# Reshaping an antibody Fv against a Chloroflexota PTS EIIB type-2 domain-containing protein

Target sequence: MAKQIAGADVKKIVIACEAGMGSSLMVTNKLKKKVKAANLDVEVSHTSARAIPEDAQVVVVHKGLAKMALEKAPWAVIIPFDNFMNIPVFDKIIAAIQKNGIIKGIG

Starting Fv: VH: QVQLQQWGAGLLKPSETLSLTCAVYGGSVDDHPWSWIRQPPGKGLEWIGEIVDEENIKYNPSLKSRVTMSVDTSKNQFSLKVSSVTAADTAVYFCARVSLDEEGFDVWGKGTTVTVSS VL: QSVLTQPPSASGTPGQRVSISCSGSSSNIGEYYVWWYQQLPGTAPKLLIFYNNYRPSGVPDRFSGSKSGTSASLAISGLRSEDEADYYCAAHDSSLNARVFGTGTKVTVL

A model of the two together, with the target as the first chain:
């Protein structure tokens, strides 16, 4: 069942990758810069998809990990991507937070 | 399109320090994690380590005591040092980009042959 | 010593299907996804498969991967002479906190 969250309610975004190594950290750093530039009060962190924290509200993962993320974090809004270097997903998330739009996950 | 150009001294004596540099063209060293992988003659690939920035580096535990990796943002380069080399360090050394999407090594340098004399 | 074991060689004639196994353990393939790399003679490796069975852009669909338990497999269907190369599996290993490569398989096209 697909989850959604209003942008104004978003306080924590988690970037999840296979092992929590440098790729998720690098992606996290890119999103942190966008959040800071937009002057938003949103925590951004990274983790392994196997250890998504219970307080994660929005979880961003590569589409190849989406099934695992849905299983491990059924409470969270799961946002898949397939091309982080062309990142409309981050711009969409930022815009929704700024304008209190709805962020829909997969399910 | 990102390309990697690597260089360094190819012939060393035992106990010397191996020093290799990899320059990033068509992209920024700040946009990806970077890695060094080596391949001894006639053998397979061995991961040496991965660097995001000066605070976030992982090394192969078999090499950790002798390896240092670094990034120079101003030159758009990253580097590898291996101290106290022996003949066992003879290999082709590759620099590589870690893809954010695939989490694999999607761009590689051409390799630098390093021979440690006996 | 490599923690991921592959057969040293595999061969086929053009058009055949060739499979390459990669044997690991619970700390690597049993827990993590698998990558595959192709290394043509005299060149650097190229990413061929990621997340068990995804292909990067430009990799033909005759290359496919699978995983079961602590083992993985790369299949090459419709074998071509340009597929003659060394192939390496790779995965994260939690006990080493490191990426590990397989021992490598030389594919020969007869």
């Amino acid at each position: 069942m697909a989850k959604q969250i209003a942008g104004a309610d978003v306080k924590k975004i988690v970037i999840a990758c296979e092992a929590g190594m440098g790729s998720s950290l690098m992606v996290t750093n890119k999103l942190k810069k966008k959040v800071k530039a937009a002057n938003l009060d949103v925590e951004v962190s990274h983790t392994s998809a196997r250890a998504i924290p219970e307080d994660a509200q929005v979880v961003v993962v590569h589409k190849g990990l989406a099934k695992m993320a849905l299983e491990k974090a059924p409470w969270a809004v799961i946002i898949p991507f397939d091309n982080f270097m062309n990142i409309p997903v981050f711009d969409k998330i930022i815009a929704a937070i700024q304008k209190n739009g709805i962020i829909k996950g997969i399910g | 399109q990102v390309q990697l150009q690597q260089w360094g001294a190819g012939l060393l004596k035992p106990s010397e320090t191996l020093s290799l540099t990899c320059a990033v063209y068509g992209g920024s060293v700040d946009d990806h994690p970077w890695s060094w992988i080596r391949q001894p003659p006639g053998k397979g690939l061995e991961w040496i380590g991965e660097i995001v920035d000066e605070e976030n580096i992982k090394y192969n535990p078999s090499l950790k005591s002798r390896v240092t990796m670094s990034v120079d943002t101003s030159k758009n380069q990253f580097s590898l040092k291996v101290s106290s080399v022996t003949a066992a360090d003879t290999a082709v050394y590759f620099c590589a980009r870690v893809s954010l999407d695939e989490e694999g090594f999607d761009v590689w340098g051409k390799g630098t042959t390093v021979t440690v004399s006996s | 010593q490599s923690v991921l074991t592959q057969p040293p060689s595999a061969s086929g004639t053009p058009g055949q299907r060739v499979s390459i196994s990669c044997s690991g353990s619970s700390s690597n393939i049993g827990e993590y996804y698998v990558w595959w790399y192709q290394q043509l003679p005299g060149t650097a490796p190229k990413l061929l498969i990621f997340y068990n069975n995804y292909r990067p852009s430009g990799v033909p669909d005759r290359f496919s991967g699978s995983k079961s338990g602590t083992s993985a497999s790369l299949a090459i269907s419709g074998l071509r002479s340009e597929d003659e190369a060394d192939y390496y599996c790779a995965a994260h290993d939690s006990s080493l906190n490191a990426r590990v490569f397989g021992t490598g398989t030389k594919v020969t096209v007869l």

Residues are numbered sequentially along each chain, not by an antibody scheme, and those labelled heavy or light belong to the binder. All structures and outcomes here are computed predictions, and real binding may differ.

The site centred on the target stretch from Cys17 to Met26, which runs from a strand through a loop into a helix. In the starting model, heavy CDR2 covered target Met21, Gly22 and Leu25, while heavy CDR3 reached from target Glu18 and Ser23 across to Phe84. The light chain met target Glu18, Ala19 and Arg50, along with a patch between His62 and Met68. Each step made several replacements in the incumbent, the best design up to that point.

## Step 1

Heavy D31Y+V52I with light Y32F+Y33W was predicted to destabilize the complex severely. Light Tyr32 and Tyr33 had flanked target Glu18, heavy Val52 had rested against the target helix at Gly22, Leu25 and Met26, and heavy Asp31 was peripheral. The variant could not be placed reliably, so crowding by the larger side chains is only a possibility. The starting design remained the incumbent.

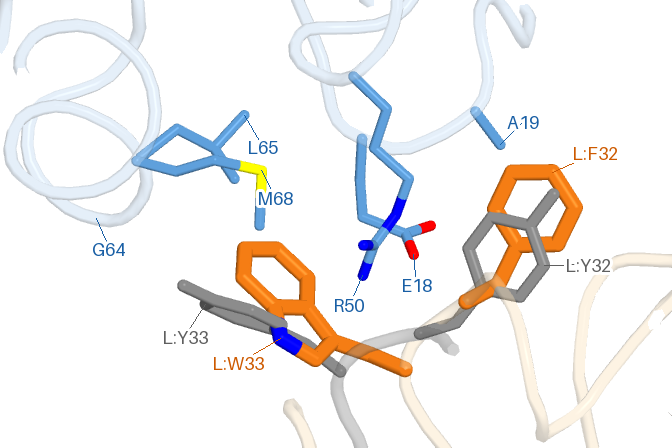
Light Y33W and Y32F near target Glu18, Arg50, Leu65 and Met68, with old side chains gray, new ones orange and target residues blue. Throughout, dashed lines are the polar contacts of just the one model drawn; the text counts only contacts that most of the models share.

## Step 2

Heavy L100I with light Y32A+Y54W+H92N outperformed the incumbent in silico and took its place. Light His92 had simply leaned on target Ala19. Asparagine kept that contact, hydrogen-bonded to target Glu18, and bonded through its backbone to target Arg50, which lost its bond to the light Glu31 backbone.

Light Ala32 gave up most of the tyrosine's packing, while light Trp54 still covered target Lys63 and Gly64. Heavy Ile100 retained target Ser23, Met26 and Phe84 but released Met85, and neighbouring heavy Asp101 picked up target His62. An amide donor beside the Glu18 carboxylate is an attractive explanation, although no replacement was isolated.

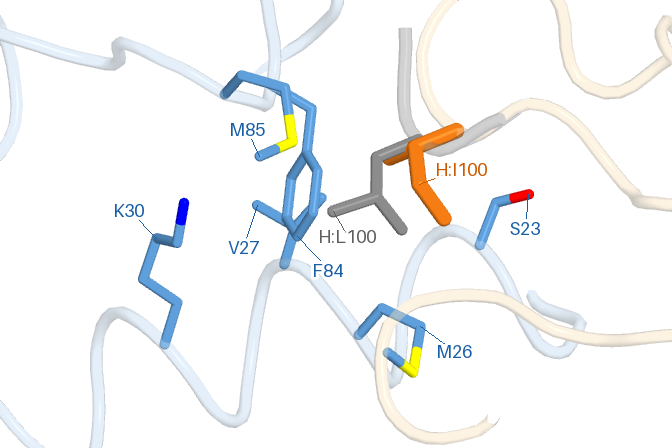
Heavy L100I among target Ser23, Met26, Phe84 and Met85.

## Step 3

Heavy D31M with light A32D was predicted to diminish binding sharply, and was discarded. Both positions had only grazed the target, so lost contacts hardly explain why no dependable complex emerged. Light Asp32 may have been repelled by target Glu18, though the positive target Arg50 was also close.

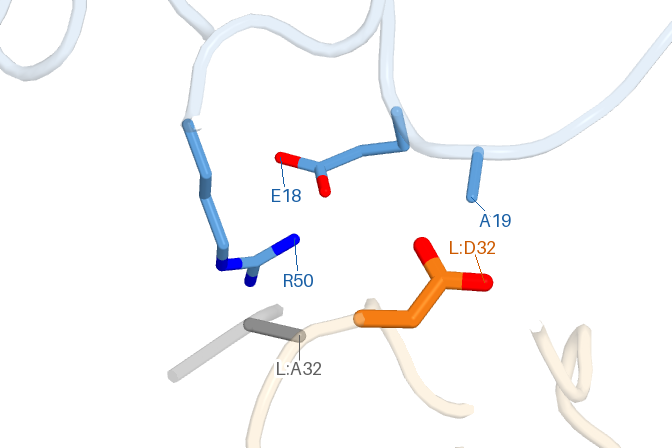
Light A32D beside target Glu18, Ala19 and Arg50.

## Step 4

Heavy D31G with light A32L+Y33G+Y51R underperformed badly in silico. Light Tyr33 and Tyr51 had shared target Leu65, the former also reaching Glu18 and Met68, the latter His62 and Gly64. Removing one ring and exchanging the other for a charged chain probably uncovered this patch, but the new arrangement was too uncertain to inspect.

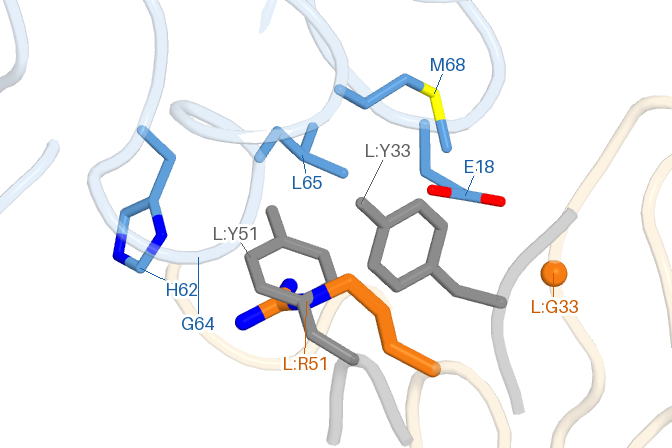
Light Y33G and Y51R around target Glu18, His62, Leu65 and Met68.

## Step 5

For heavy E50M+I100Y with light E31Y+Y51Q, the prediction was a strongly destabilized complex. Methionine could not reproduce the hydrogen bond from heavy Glu50 to the target Gly22 backbone, nor tyrosine the salt bridge from light Glu31 to target Arg50. Heavy position 100 also grew bulkier, and light position 51 lost its ring. Without a settled structure, any of these could have been responsible.

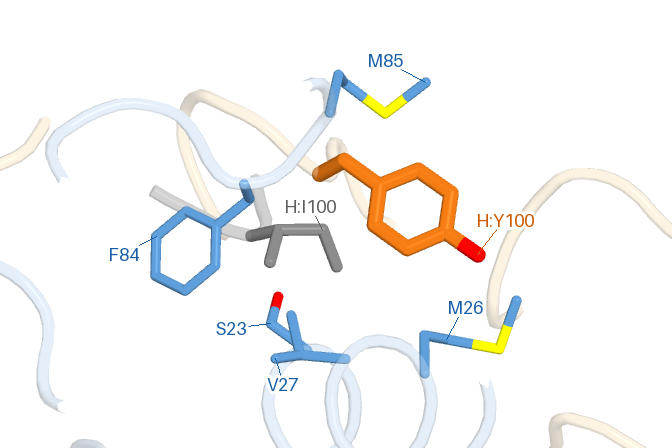
Heavy I100Y with target Ser23, Met26, Val27 and Phe84.

## Step 6

Heavy N56H with light S94D was predicted to boost binding, and both were carried forward. Light Ser94 had scarcely reached target Arg50, whereas aspartate formed a salt bridge with it. Light Glu31 stopped resting on that arginine and paired with target Lys72.

Heavy His56 lay against target Leu25, as asparagine had. Elsewhere, heavy Glu103 gained a hydrogen bond to the target Ala19 backbone, and heavy Val52 lost touch with target Gly22. Better charge pairing seems the likeliest benefit, though the histidine may have contributed.

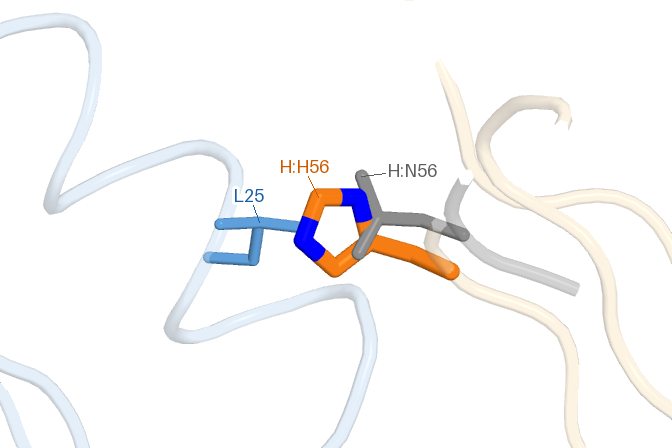
Heavy N56H next to target Leu25.

## Step 7

Heavy P33T+D101T with light Y33L+N92K underperformed the incumbent in silico. Light Lys92 lost the asparagine's bond to target Glu18 and brought positive charge close to target Arg50, presumably at a cost. Light Leu33 fell short of target Met68.

Heavy Thr101 kept the hydrogen bond to the target Phe84 backbone but lost the aspartate's packing against His62, Asn83 and Phe84. Heavy Thr33 only brushed target Gly22, where proline had sat against both Gly22 and Met26, and heavy Glu50 lost its bond there too.

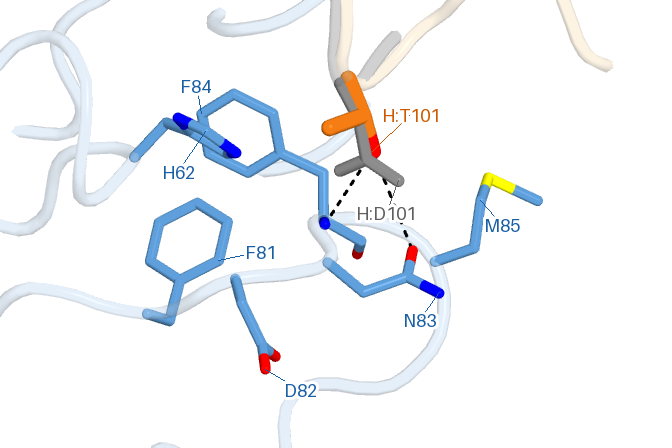
Heavy D101T near target His62, Asn83 and Phe84.

## Step 8

Heavy D31Y+H32I with light Y51K+N92H was predicted to diminish binding greatly. The heavy positions had been marginal to target Met26, whereas the light replacements removed the ring on target His62 and Leu65 and the amide bonded to Glu18. No clear docking resulted. Since light His92 had been accommodated at the start, that reversion alone seems an incomplete explanation.

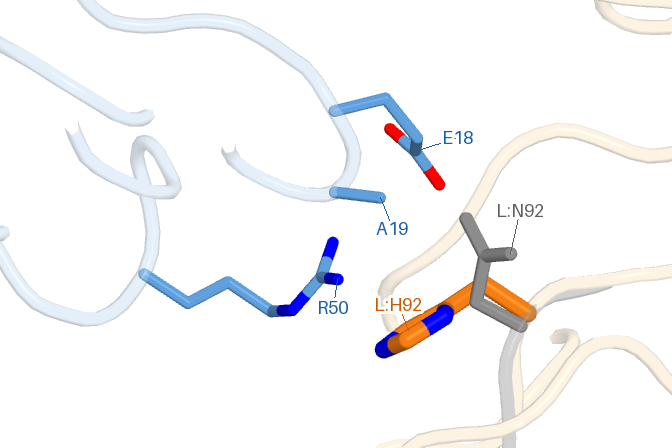
Light N92H with target Glu18, Ala19 and Arg50.

## Step 9

Pairing heavy E50F with light Y51W was predicted to destabilize the complex markedly. Phenylalanine cannot accept the glutamate's hydrogen bond from the target Gly22 backbone, and tryptophan may have been too large for the tyrosine's place against target Gly64 and Leu65. The geometry was left unresolved, so both ideas remain inferences.

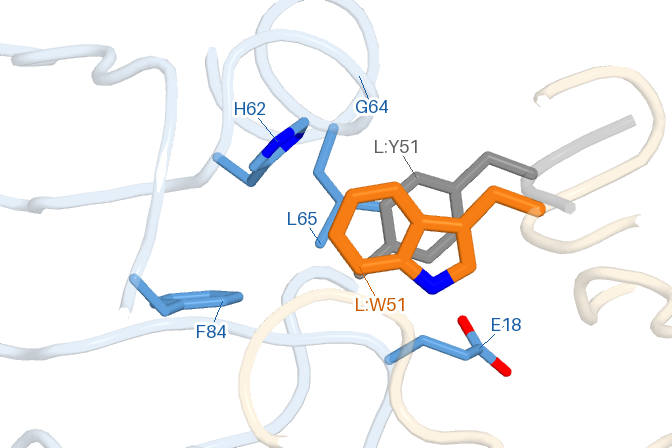
Light Y51W beside target His62, Gly64 and Leu65.

## Step 10

Heavy K58M+D101V with light W54N+D94W underperformed by a wide margin in silico, leaving no trustworthy interface. Both aspartates had made polar interactions, heavy Asp101 with the target Phe84 backbone and light Asp94 with target Arg50, which hydrophobic substitutes were unlikely to preserve. The contacts of heavy Lys58 with target Met21, and of light Trp54 with target Lys63 and Gly64, were also at risk.

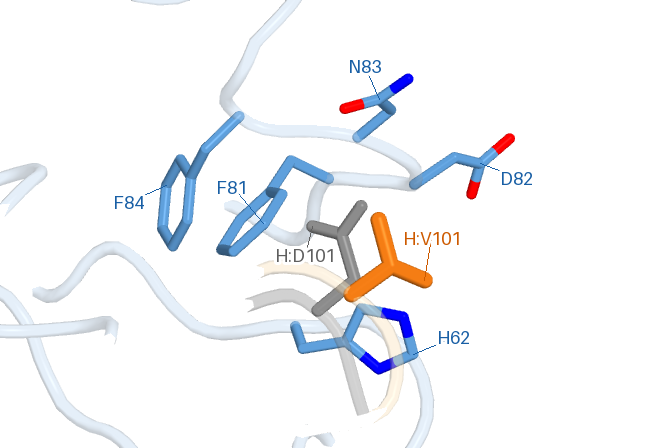
Heavy D101V near target His62, Asn83 and Phe84.

## Step 11

With heavy V52R and light Y51S, predicted binding diminished steeply. A long, charged arginine probably suited target Leu25 less well than valine had, and serine could hardly span target His62, Gly64 and Leu65 as the ring did. The model gave no firm placement against which to check either idea.

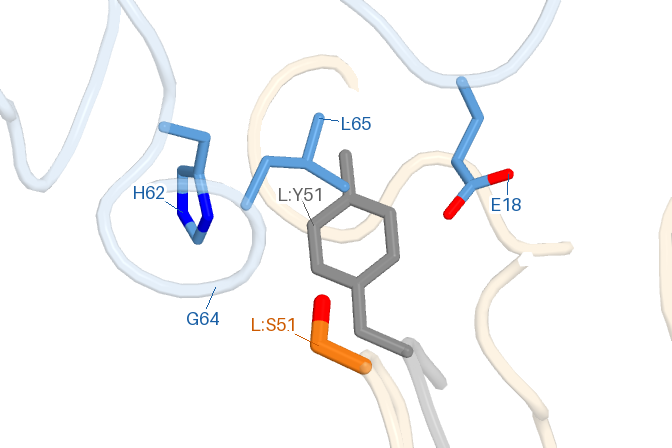
Light Y51S with target Glu18, His62, Gly64 and Leu65.

## Step 12

Heavy P33T+E103D was predicted to destabilize the complex profoundly. Heavy Glu103 had lain along target Cys17, Glu18 and Ser23, hydrogen-bonding to the backbone of Glu18 and Ala19. Aspartate has the same charge but is a methylene shorter, and may not have reached. Heavy P33T had still allowed a defined complex in step 7, whereas none emerged here, which casts suspicion on heavy E103D without isolating it.

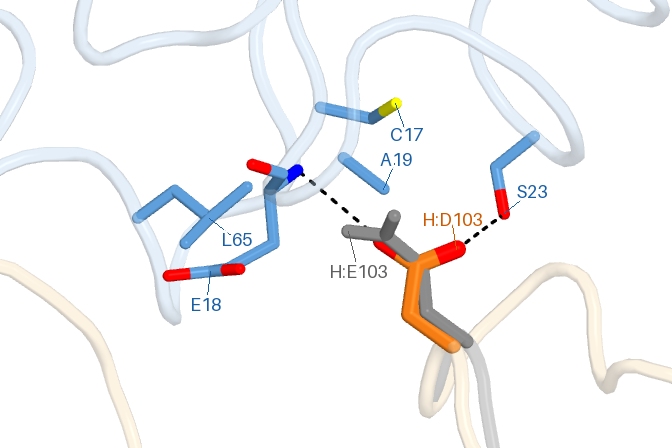
Heavy E103D beside target Cys17, Glu18, Ala19 and Ser23.

## Step 13

Heavy H56P+I100L strongly underperformed in silico, with no reliable orientation on the target. Heavy His56 had touched target Leu25, and proline may have distorted its loop. Heavy Ile100 had nestled against target Ser23, Met26 and Phe84, with a backbone hydrogen bond to Ser23. Leucine had fitted there originally, making proline the likelier culprit.

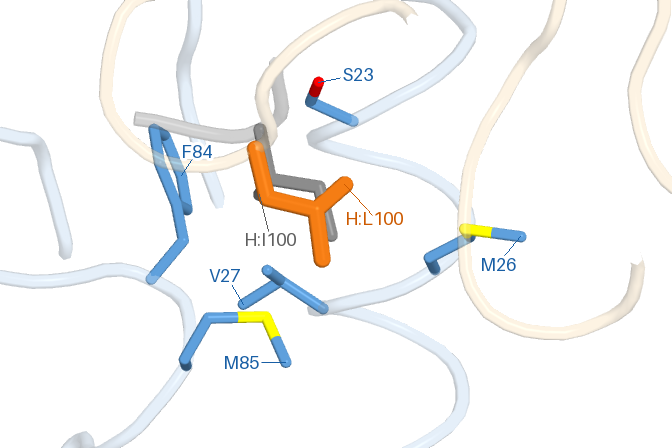
Heavy I100L among target Ser23, Met26, Phe84 and Met85.

## Step 14

Heavy P33I+K58L+D101Y with light Y51V was predicted to diminish binding drastically. The original residues had engaged much of the site, including target Met21, Gly22, His62 and Phe84. Tyrosine may have been too bulky where heavy Asp101 met the target backbone, and valine too small to stand in for light Tyr51, but no interpretable contacts were available.

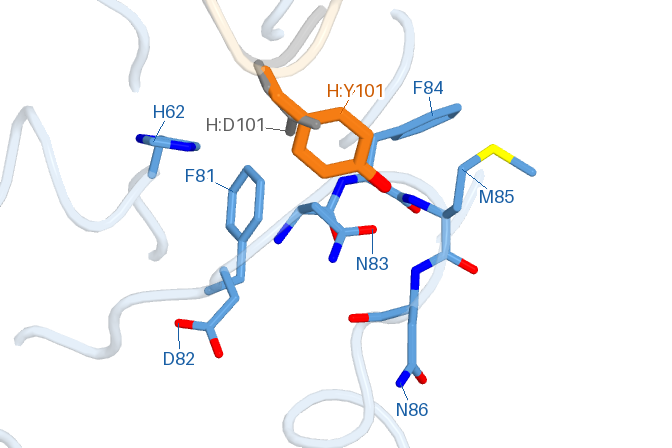
Heavy D101Y, laid onto the earlier design's pose, near target His62, Asn83 and Phe84.

## Step 15

Heavy H32N with light Y33K was predicted to stabilize the complex, and the variant became the incumbent. Light Lys33 preserved the tyrosine's backbone hydrogen bond to target Glu18 and its contacts with Glu18, Leu65 and Met68. Light Tyr51 now also touched target Glu18, while heavy Asn32 stayed at the fringe of target Met26, like the histidine before it.

Such similar contacts explain little. Lysine's long aliphatic stem may have replaced the ring's packing while its charge complemented target Glu18, but no salt bridge appeared, and the heavy replacement could also have mattered.

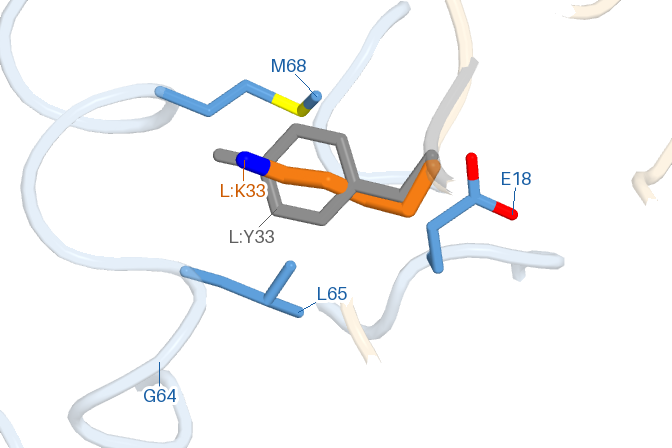
Light Y33K with target Glu18, Leu65 and Met68.

## Step 16

Light W54F+D94K underperformed in silico and was not kept. The smaller ring of light Phe54 held target Gly64 but lost Lys63. Light Lys94 gave up the salt bridge to target Arg50 and found no lasting partner, consistent with repulsion between like charges. Heavy Glu50 also lost its hydrogen bond to the target Gly22 backbone.

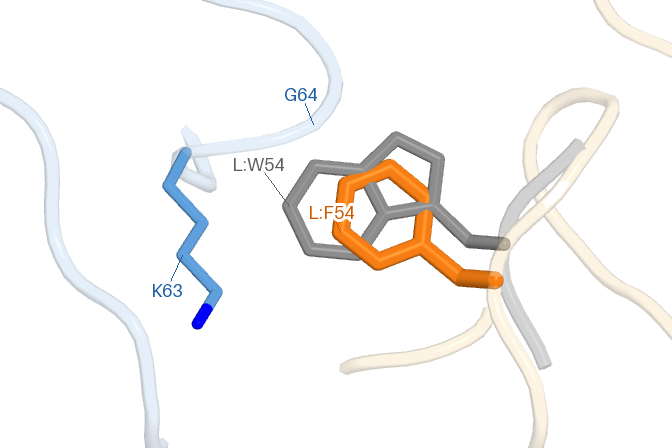
Light W54F beside target Lys63 and Gly64.

## The resulting design and what the target favors

The best design overall came from step 15: VH: QVQLQQWGAGLLKPSETLSLTCAVYGGSVDDNPWSWIRQPPGKGLEWIGEIVDEEHIKYNPSLKSRVTMSVDTSKNQFSLKVSSVTAADTAVYFCARVSIDEEGFDVWGKGTTVTVSS VL: QSVLTQPPSASGTPGQRVSISCSGSSSNIGEAKVWWYQQLPGTAPKLLIFYNNWRPSGVPDRFSGSKSGTSASLAISGLRSEDEADYYCAANDDSLNARVFGTGTKVTVL

It carried heavy H32N+N56H+L100I and light Y32A+Y33K+Y54W+H92N+S94D. It far outperformed the starting Fv in silico, with a confidently modelled interface.

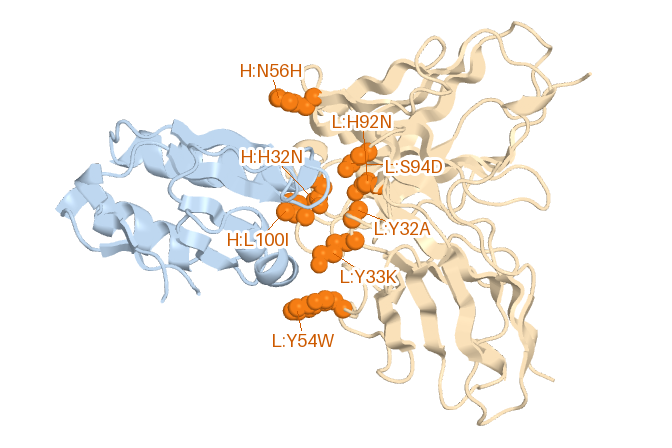
The whole final complex, with the target pale blue, the binder pale orange and side chains that differ from the start as orange spheres.

Because replacements always came in groups, preferences at single positions are inferred. The predictions favored acidic side chains that reach the target backbone: heavy Glu50 at Gly22, heavy Asp101 at Phe84 and heavy Glu103 at Glu18. They also favored a neutral amide at light 92 for target Glu18, and acids at light 94 and 31 for target Arg50 and Lys72 respectively.

Around these polar anchors, the preferred packing came from compact heavy Pro33, Val52 and Ile100 on the target helix bearing Leu25 and Met26, with heavy His56 alongside and heavy Lys58 on target Met21. The target patch from His62 to Met68 suited light Tyr51, a broad ring at light 54 and a long side chain such as lysine at light 33. Every variant that replaced light Tyr51 fared far worse, whereas the ring at light 32 was dispensable.

The predictions argued against positive charge near target Arg50, shortening or removing the backbone-binding acids, proline at heavy 56, and bulky or charged substitutes for the compact residues on the helix.